Fitting a nanobody to FMN reductase

How does a binder grip a surface where charged side chains, which favor water, lie among aromatic rings and exposed backbone? That is the problem posed by this patch of helices and loops on an FMN reductase from Bacteroidota. All structures and binding changes here are computed, with none measured in the lab.

Target: MEHTISIIYGSVRTDRQGIKAVKYLEQKLQERNIKVNFIDPLEYQLPLLDKMYKEFKPGTAPESMEKISKMLSESDGFLIVTGEYNHSLPPALKNMLDHFQREYYFKPSAIASYSAGSFGGVRAAVHLRVVVGELGMPAISSMLPFPVIGELFDDRLNPKNERIELSTNRFIDELLWYVQAFTNQRNKGVPY

Starting nanobody: QVQLVESGGALVQPGGSLRLSCAASGFTLRNAYLRWYRQAPGKEREWVAGMDTDTDSISYEDSVKGRFTISRDDARNTVYLQMNSLKPEDTAVYYCNVKSPGYYWGQGTQVTVSS

In silico complex, binder last:
Amino acid sequence: MEHTISIIYGSVRTDRQGIKAVKYLEQKLQERNIKVNFIDPLEYQLPLLDKMYKEFKPGTAPESMEKISKMLSESDGFLIVTGEYNHSLPPALKNMLDHFQREYYFKPSAIASYSAGSFGGVRAAVHLRVVVGELGMPAISSMLPFPVIGELFDDRLNPKNERIELSTNRFIDELLWYVQAFTNQRNKGVPY
Amino acid sequence: QVQLVESGGALVQPGGSLRLSCAASGFTLRNAYLRWYRQAPGKEREWVAGMDTDTDSISYEDSVKGRFTISRDDARNTVYLQMNSLKPEDTAVYYCNVKSPGYYWGQGTQVTVSS
Repeated sequence: MEHTISIIYGSVRTDRQGIKAVKYLEQKLQERNIKVNFIDPLEYQLPLLDKMYKEFKPGTAPESMEKISKMLSESDGFLIVTGEYNHSLPPALKNMLDHFQREYYFKPSAIASYSAGSFGGVRAAVHLRVVVGELGMPAISSMLPFPVIGELFDDRLNPKNERIELSTNRFIDELLWYVQAFTNQRNKGVPY
Repeated sequence: QVQLVESGGALVQPGGSLRLSCAASGFTLRNAYLRWYRQAPGKEREWVAGMDTDTDSISYEDSVKGRFTISRDDARNTVYLQMNSLKPEDTAVYYCNVKSPGYYWGQGTQVTVSS
């Protein structure tokens, strides 16, 4: 059975370095026959939160929100790629996540992070674990940091460090285990 | 096991009425974004009407406003689409969809409006 995973990215900066990690992860998921929806904040520009998707009459939300809600609803799990702004998640990411709620329910999430420096965005990743817990998409145990993102990948998106490849495979395999488990249980019914 | 089953599709004359049913099992229609879609031959699937079963908020596509009405029966865990003043343009397979929690489709029911 083919699963669908949305990759949720949070940078709208002109020189967004995390896009390399997004493309690498997309490739790794596709190698496992996963359908990937890429939720790119540059493509789906949401205003600062006023109304959540659930606050609109059905089918009447702005087009970007309808498209994102559809992609999230179709997904069996989420892979969130975050940079680190002031020890926390980027404002565009928080804003995008906060527009939706029920679409996340009963599905696992996994957090990848990146940084220009050596910490790999792990402080933002820790904050994001609390956020996704509240939103109903509990995070898997593994986190996947991409430190020194500007030097990590060659021109073909191969990581220059073999440890990154091994860590990524383990991270994705863990996510897909939870995706299958939650899908099996969700197909039997949900409690609310 | 989550399942959606549509029924009530039929052949009807222009100006006639039909009531479609969408029966849900495996979840309660209390916290769902429930939608009706239709697909005419050779056309893309289009949204017709929607209901948030938590708030009872309802909306309709412009071409069906005033003619179609959503209602529900919580005891039967079923949502209905009452279709009045049917036109040949309403001919399509009608689908029930639940979008969050989860993402589920029924198999569809055929509505044909022809003299």

Numbering is sequential along each chain. Each trial makes one mutation in the baseline, the best binder so far.

Problem 1. Binder Lys99 in CDR3 forms a salt bridge with target Glu103 and contacts target Ser69 and Ser73. If we make K99A, do we lose affinity?

Solution. No, we are predicted to gain it, and K99A joins the baseline. Ala99 makes a backbone hydrogen bond to target Ser73, while binder Tyr33 trades target Lys54 and Arg102 for Pro58 and hydrogen bonds to Tyr53 and Gly59. A short side chain may let the surfaces settle together.

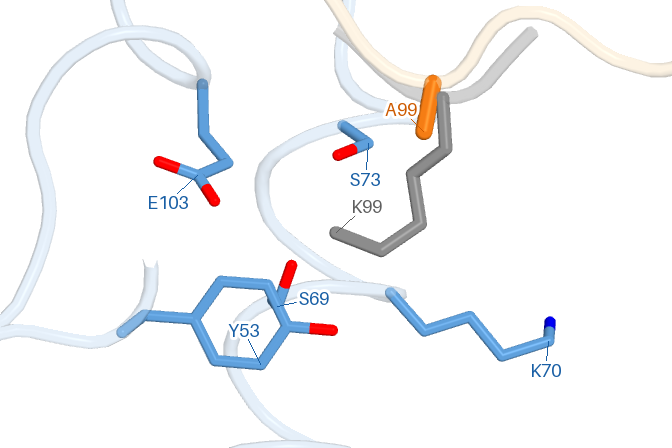
K99A near target Ser69, Ser73 and Glu103, with the old side chain gray, the new orange and the target blue. Dashes in these pictures mark polar contacts in a single prediction; some don't hold up in repeat predictions, and the text doesn't count them.

Problem 2. Binder Asp52 in CDR2 forms a salt bridge with target Arg102. Weaker or stronger: the binder with D52A?

Solution. Much weaker, by prediction, and no reliable pose emerges. Alanine probably removes a contact while being too short to supply another.

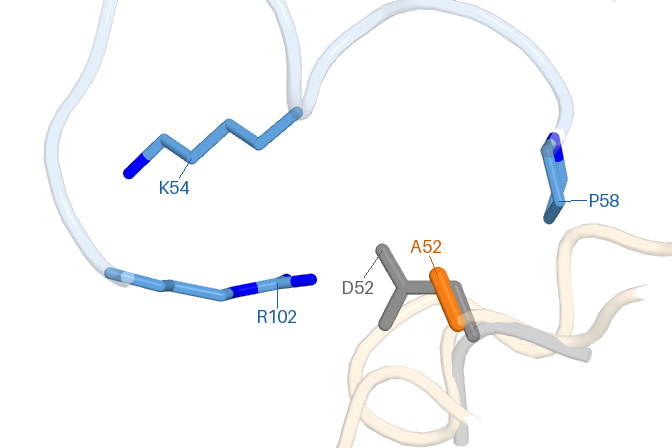
D52A near target Lys54, Pro58 and Arg102.

Problem 3. Binder Pro101 in CDR3 rests against target Phe106 and Val190. Suppose someone swaps in P101F. Is that an upgrade for binding?

Solution. No, the prediction is more of a wash, so proline stays. Phenylalanine keeps both contacts and adds target Arg186 and a backbone hydrogen bond to target Lys107. Losses elsewhere, including binder Val2's hydrogen bond to target Asn187, may cancel the gains.

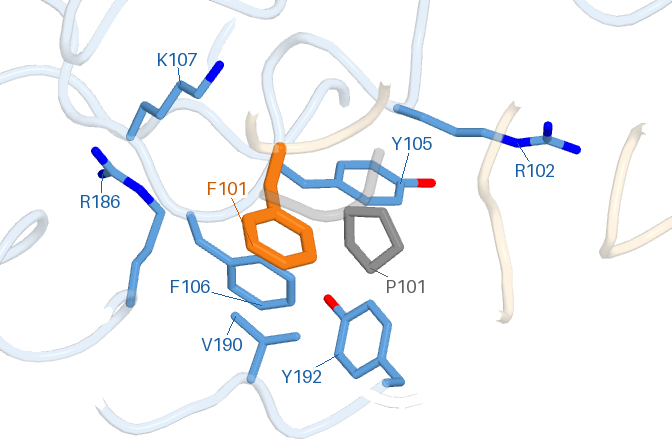
P101F near target Phe106, Lys107, Arg186 and Val190.

Problem 4. Binder Ser59 in CDR2 touches target Pro58 and hydrogen bonds to its backbone. If we make S59D, do we lose affinity?

Solution. Yes, predicted affinity falls sharply, leaving no trustworthy pose. Aspartate may be too large and too charged to sit so near the target loop.

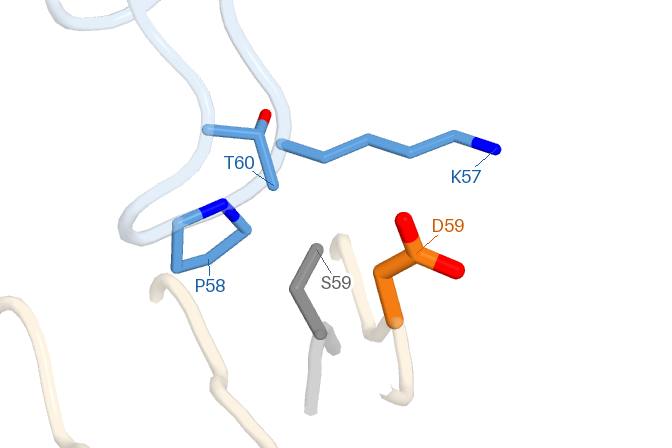
S59D near target Lys57, Pro58 and Thr60.

Problem 5. Binder Gly26 in CDR1 grazes target Lys188, Gly189 and Val190. Weaker or stronger: the binder with G26E?

Solution. Stronger, as modelled, and G26E is carried forward. Glutamate hardly contacts the target, but neighboring binder Phe27 now meets target Val190. Attraction to target Lys188 may help, though no salt bridge appears.

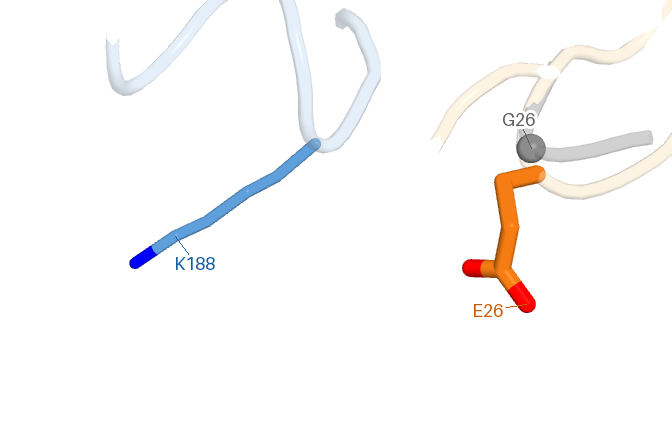
G26E near target Lys188.

Problem 6. Binder Ser57 in CDR2 brushes target Lys57 and Pro58. Would swapping in S57E be an upgrade?

Solution. No, a large predicted downgrade. Glutamate's contacts remain faint despite the nearby lysine, and binder Pro101 loses target Val190. These changes do not explain so large a drop.

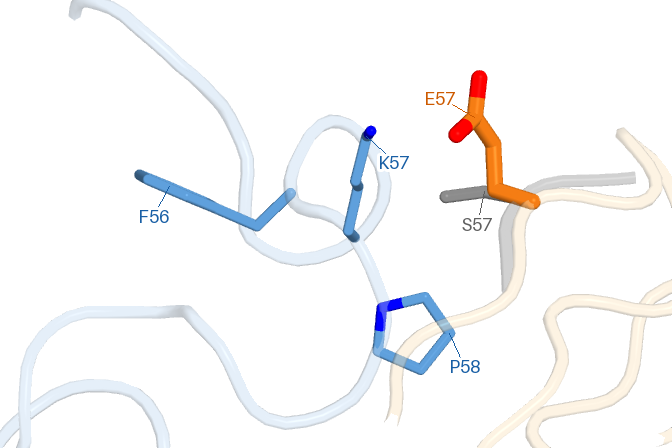
S57E near target Phe56, Lys57 and Pro58.

Problem 7. Binder Ser59 still holds its hydrogen bond to target Pro58. If we make S59Y, do we lose affinity?

Solution. Yes, computed affinity falls steeply, and the binder cannot be placed with confidence. There is probably no room for a ring here.

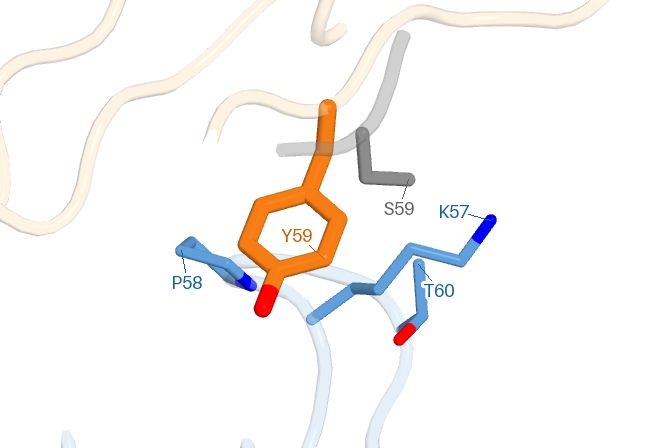
S59Y near target Lys57, Pro58 and Thr60.

Problem 8. Binder Tyr33 in CDR1 lies against target Tyr53 and Pro58, hydrogen bonding to that tyrosine and the target's Gly59 backbone. Weaker or stronger: the binder with Y33P?

Solution. Weaker, in the prediction. Proline touches target Arg102 instead, and the pose shifts, with binder Thr28 replacing Val2 as the backbone partner of target Asn187. Losing the ring and hydroxyl likely costs an anchor, and proline may also distort the backbone.

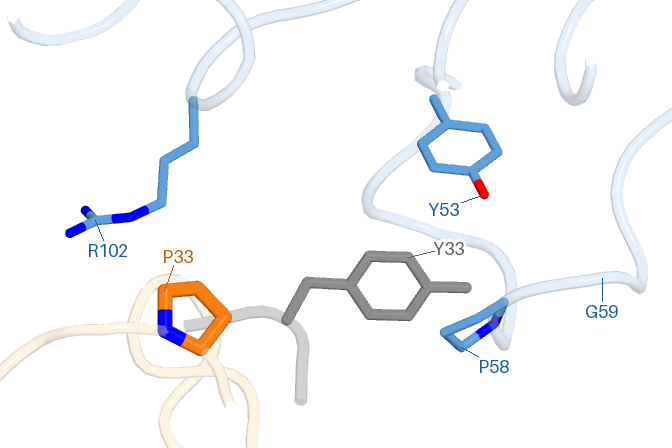
Y33P near target Tyr53, Pro58, Gly59 and Arg102.

Problem 9. Binder Ser59 offers its hydroxyl to the backbone of target Pro58. Suppose someone swaps in S59G. Is that an upgrade?

Solution. Yes, a predicted upgrade, and S59G enters the baseline. Glycine gives up the hydrogen bond and only skims target Pro58. Space or backbone freedom seems worth more here than that bond.

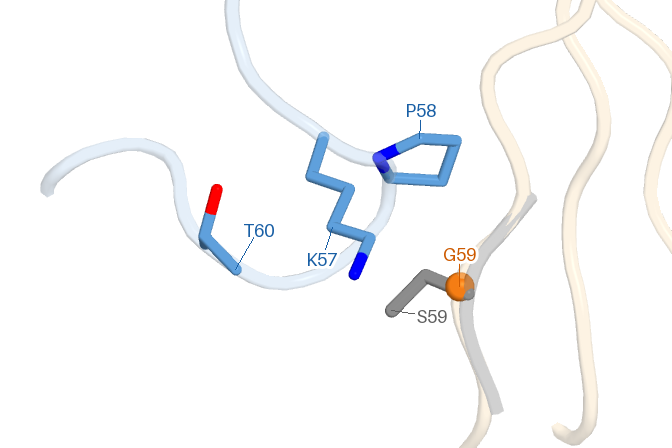
S59G near target Lys57, Pro58 and Thr60.

Problem 10. Binder Gly102 in CDR3 lightly touches target Ser73, Lys107 and Arg186. If we make G102H, do we lose affinity?

Solution. Yes, modelled affinity falls greatly. Histidine only grazes target Arg186 and Val190, while binder Phe27 loses target Val190 and binder Asp54 loses a salt bridge with target Lys54. The loop may need glycine's small size or flexibility.

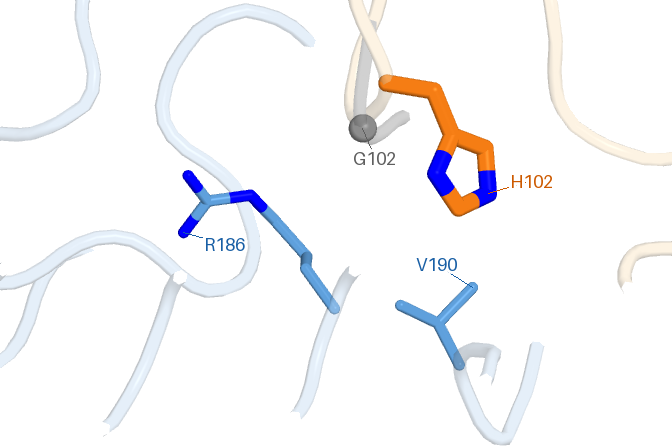
G102H near target Arg186 and Val190.

Problem 11. Binder Tyr103 in CDR3 covers target Ser73 and Glu74. Weaker or stronger: the binder with Y103D?

Solution. Far weaker, as computed. Aspartate reaches both residues but sets a negative charge beside target Glu74. Repulsion probably compounds the loss of the broad ring.

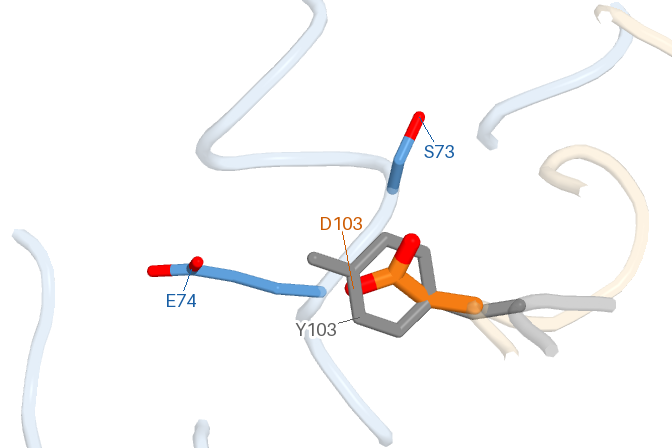
Y103D near target Ser73 and Glu74.

Problem 12. Binder Ala99 makes a backbone hydrogen bond to target Ser73. Would swapping in A99F be an upgrade?

Solution. No, a severe predicted downgrade. Phenylalanine contacts target Ser73, Arg102 and Glu103, but the hydrogen bond goes, and binder Ser100 loses target Arg102. Like lysine, it may prop the surfaces apart.

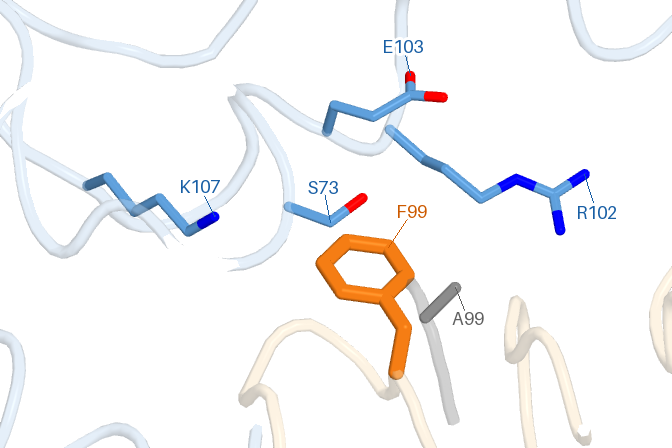
A99F near target Ser73, Arg102 and Glu103.

Problem 13. Binder Gly59 scarcely meets target Pro58. If we make G59T, do we lose affinity?

Solution. Yes, predicted affinity drops sharply. Threonine restores the hydrogen bond to target Pro58, but Trp47 in the binder's framework loses target Pro58 and Gly59. The added side chain apparently holds that loop away from the tryptophan.

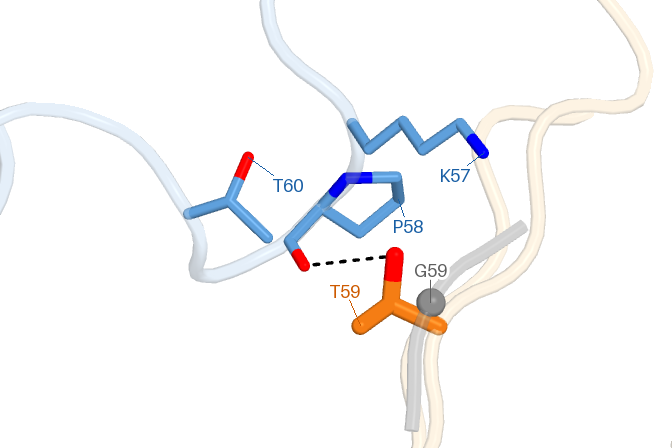
G59T near target Lys57, Pro58 and Thr60.

Problem 14. Binder Asp52 pairs with the charge of target Arg102. Weaker or stronger: the binder with D52Y?

Solution. Stronger, by prediction, and D52Y is kept. Tyrosine lies against target Lys54 and Pro58, while binder Asp54 switches its salt bridge from target Lys54 to Arg102. Unlike alanine on an earlier baseline, tyrosine supplies new packing, which likely explains the gain.

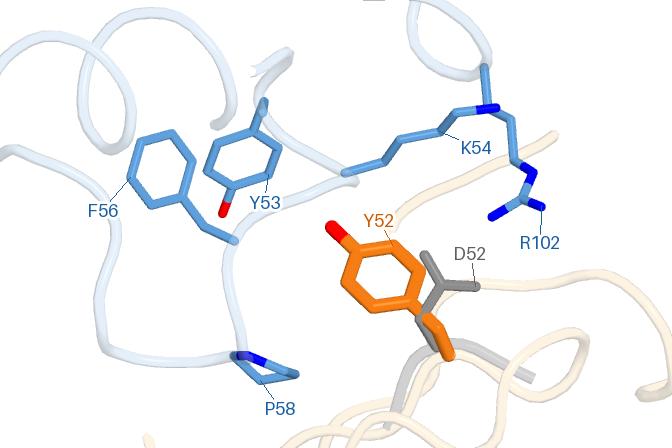
D52Y near target Lys54, Pro58 and Arg102.

Problem 15. Binder Ile58 in CDR2 makes glancing contact with target Lys57 and Pro58. Suppose someone swaps in I58F. Is that an upgrade?

Solution. No, predicted binding is about the same, and isoleucine stays. Phenylalanine's contacts are just as faint, suggesting that this side chain contributes little.

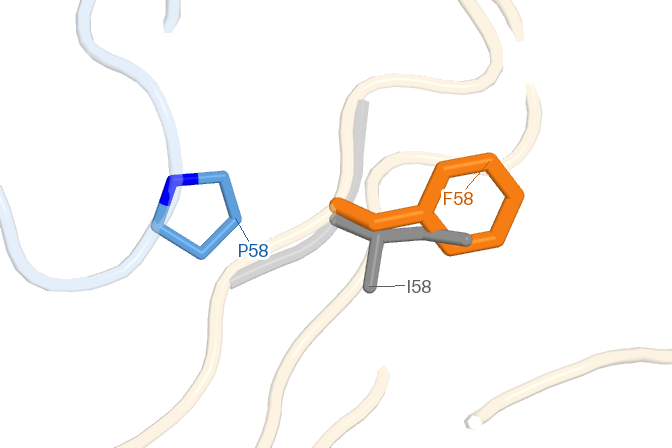
I58F near target Pro58.

Problem 16. Binder Tyr103 spans target Ser73 and Glu74. If we make Y103V, do we lose affinity?

Solution. Yes, a large loss is predicted. Valine reaches only target Ser73, and binder Ala99 loses its hydrogen bond to that serine. Since valine is uncharged, the ring's reach seems to matter in itself.

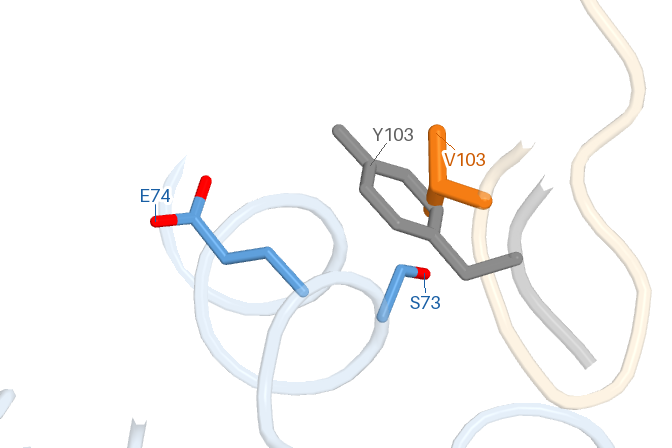
Y103V near target Ser73 and Glu74.

Problem 17. Binder Gly59 sits just within reach of target Pro58. Weaker or stronger: the binder with G59P?

Solution. Much weaker, as modelled. Proline finds no lasting contact, the pose shifts, and binder Tyr33 loses target Tyr53. The rigid ring probably removes the room or flexibility that glycine allows.

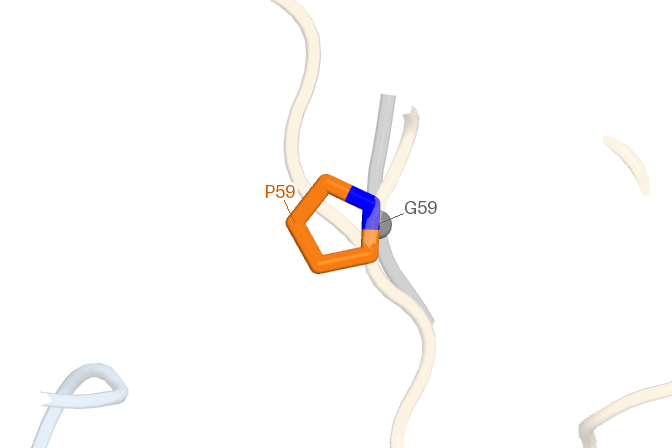
G59P, with the old binder overlaid on the new pose and no target residue near enough to draw.

Problem 18. Binder Tyr104 in CDR3 hydrogen bonds to the backbone of target Arg186. Would swapping in Y104E be an upgrade?

Solution. No, a predicted downgrade. Glutamate only brushes target Asn187, and binder Phe27 loses target Val190. A likely reason is that glutamate lacks tyrosine's reach and hydrogen-donating hydroxyl.

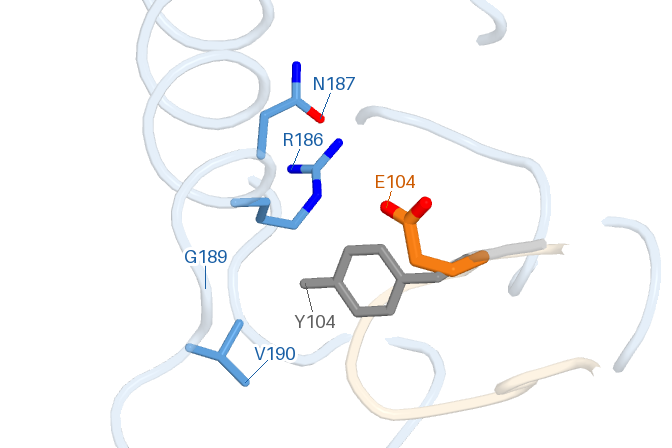
Y104E near target Arg186, Asn187 and Val190.

The best design carries G26E, D52Y, S59G and K99A. It is predicted to bind far better than the start, with a confidently modelled interface.

Final nanobody: QVQLVESGGALVQPGGSLRLSCAASEFTLRNAYLRWYRQAPGKEREWVAGMYTDTDSIGYEDSVKGRFTISRDDARNTVYLQMNSLKPEDTAVYYCNVASPGYYWGQGTQVTVSS

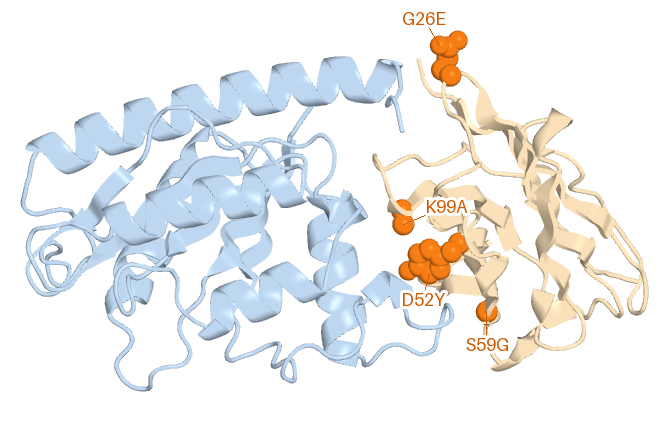
The final complex, with the target pale blue, the binder pale orange and the mutated side chains as orange spheres.

The predictions favor tyrosines at four binder positions: 33 against target Tyr53 and Pro58, 52 against target Lys54 and Pro58, 103 across target Ser73 and Glu74, and 104 reaching the backbone of target Arg186. Supporting them, binder Asp54 pairs with target Arg102, binder Trp47 meets target Pro58 and Gly59, and binder Pro101 nestles against target Tyr105, Phe106 and Val190.

On the binder, they also favor alanine at 99, glycine at 59 and 102, and glutamate at the rim at 26. They disfavor bulk at 99 and 102, every side chain tried at 59, alanine at 52, proline at 33, valine at 103, and the acidic residues tried at 57, 103 and 104. This target appears to want rings where they can reach its surface and small residues where the chains need room, even at the cost of a salt bridge or hydrogen bond.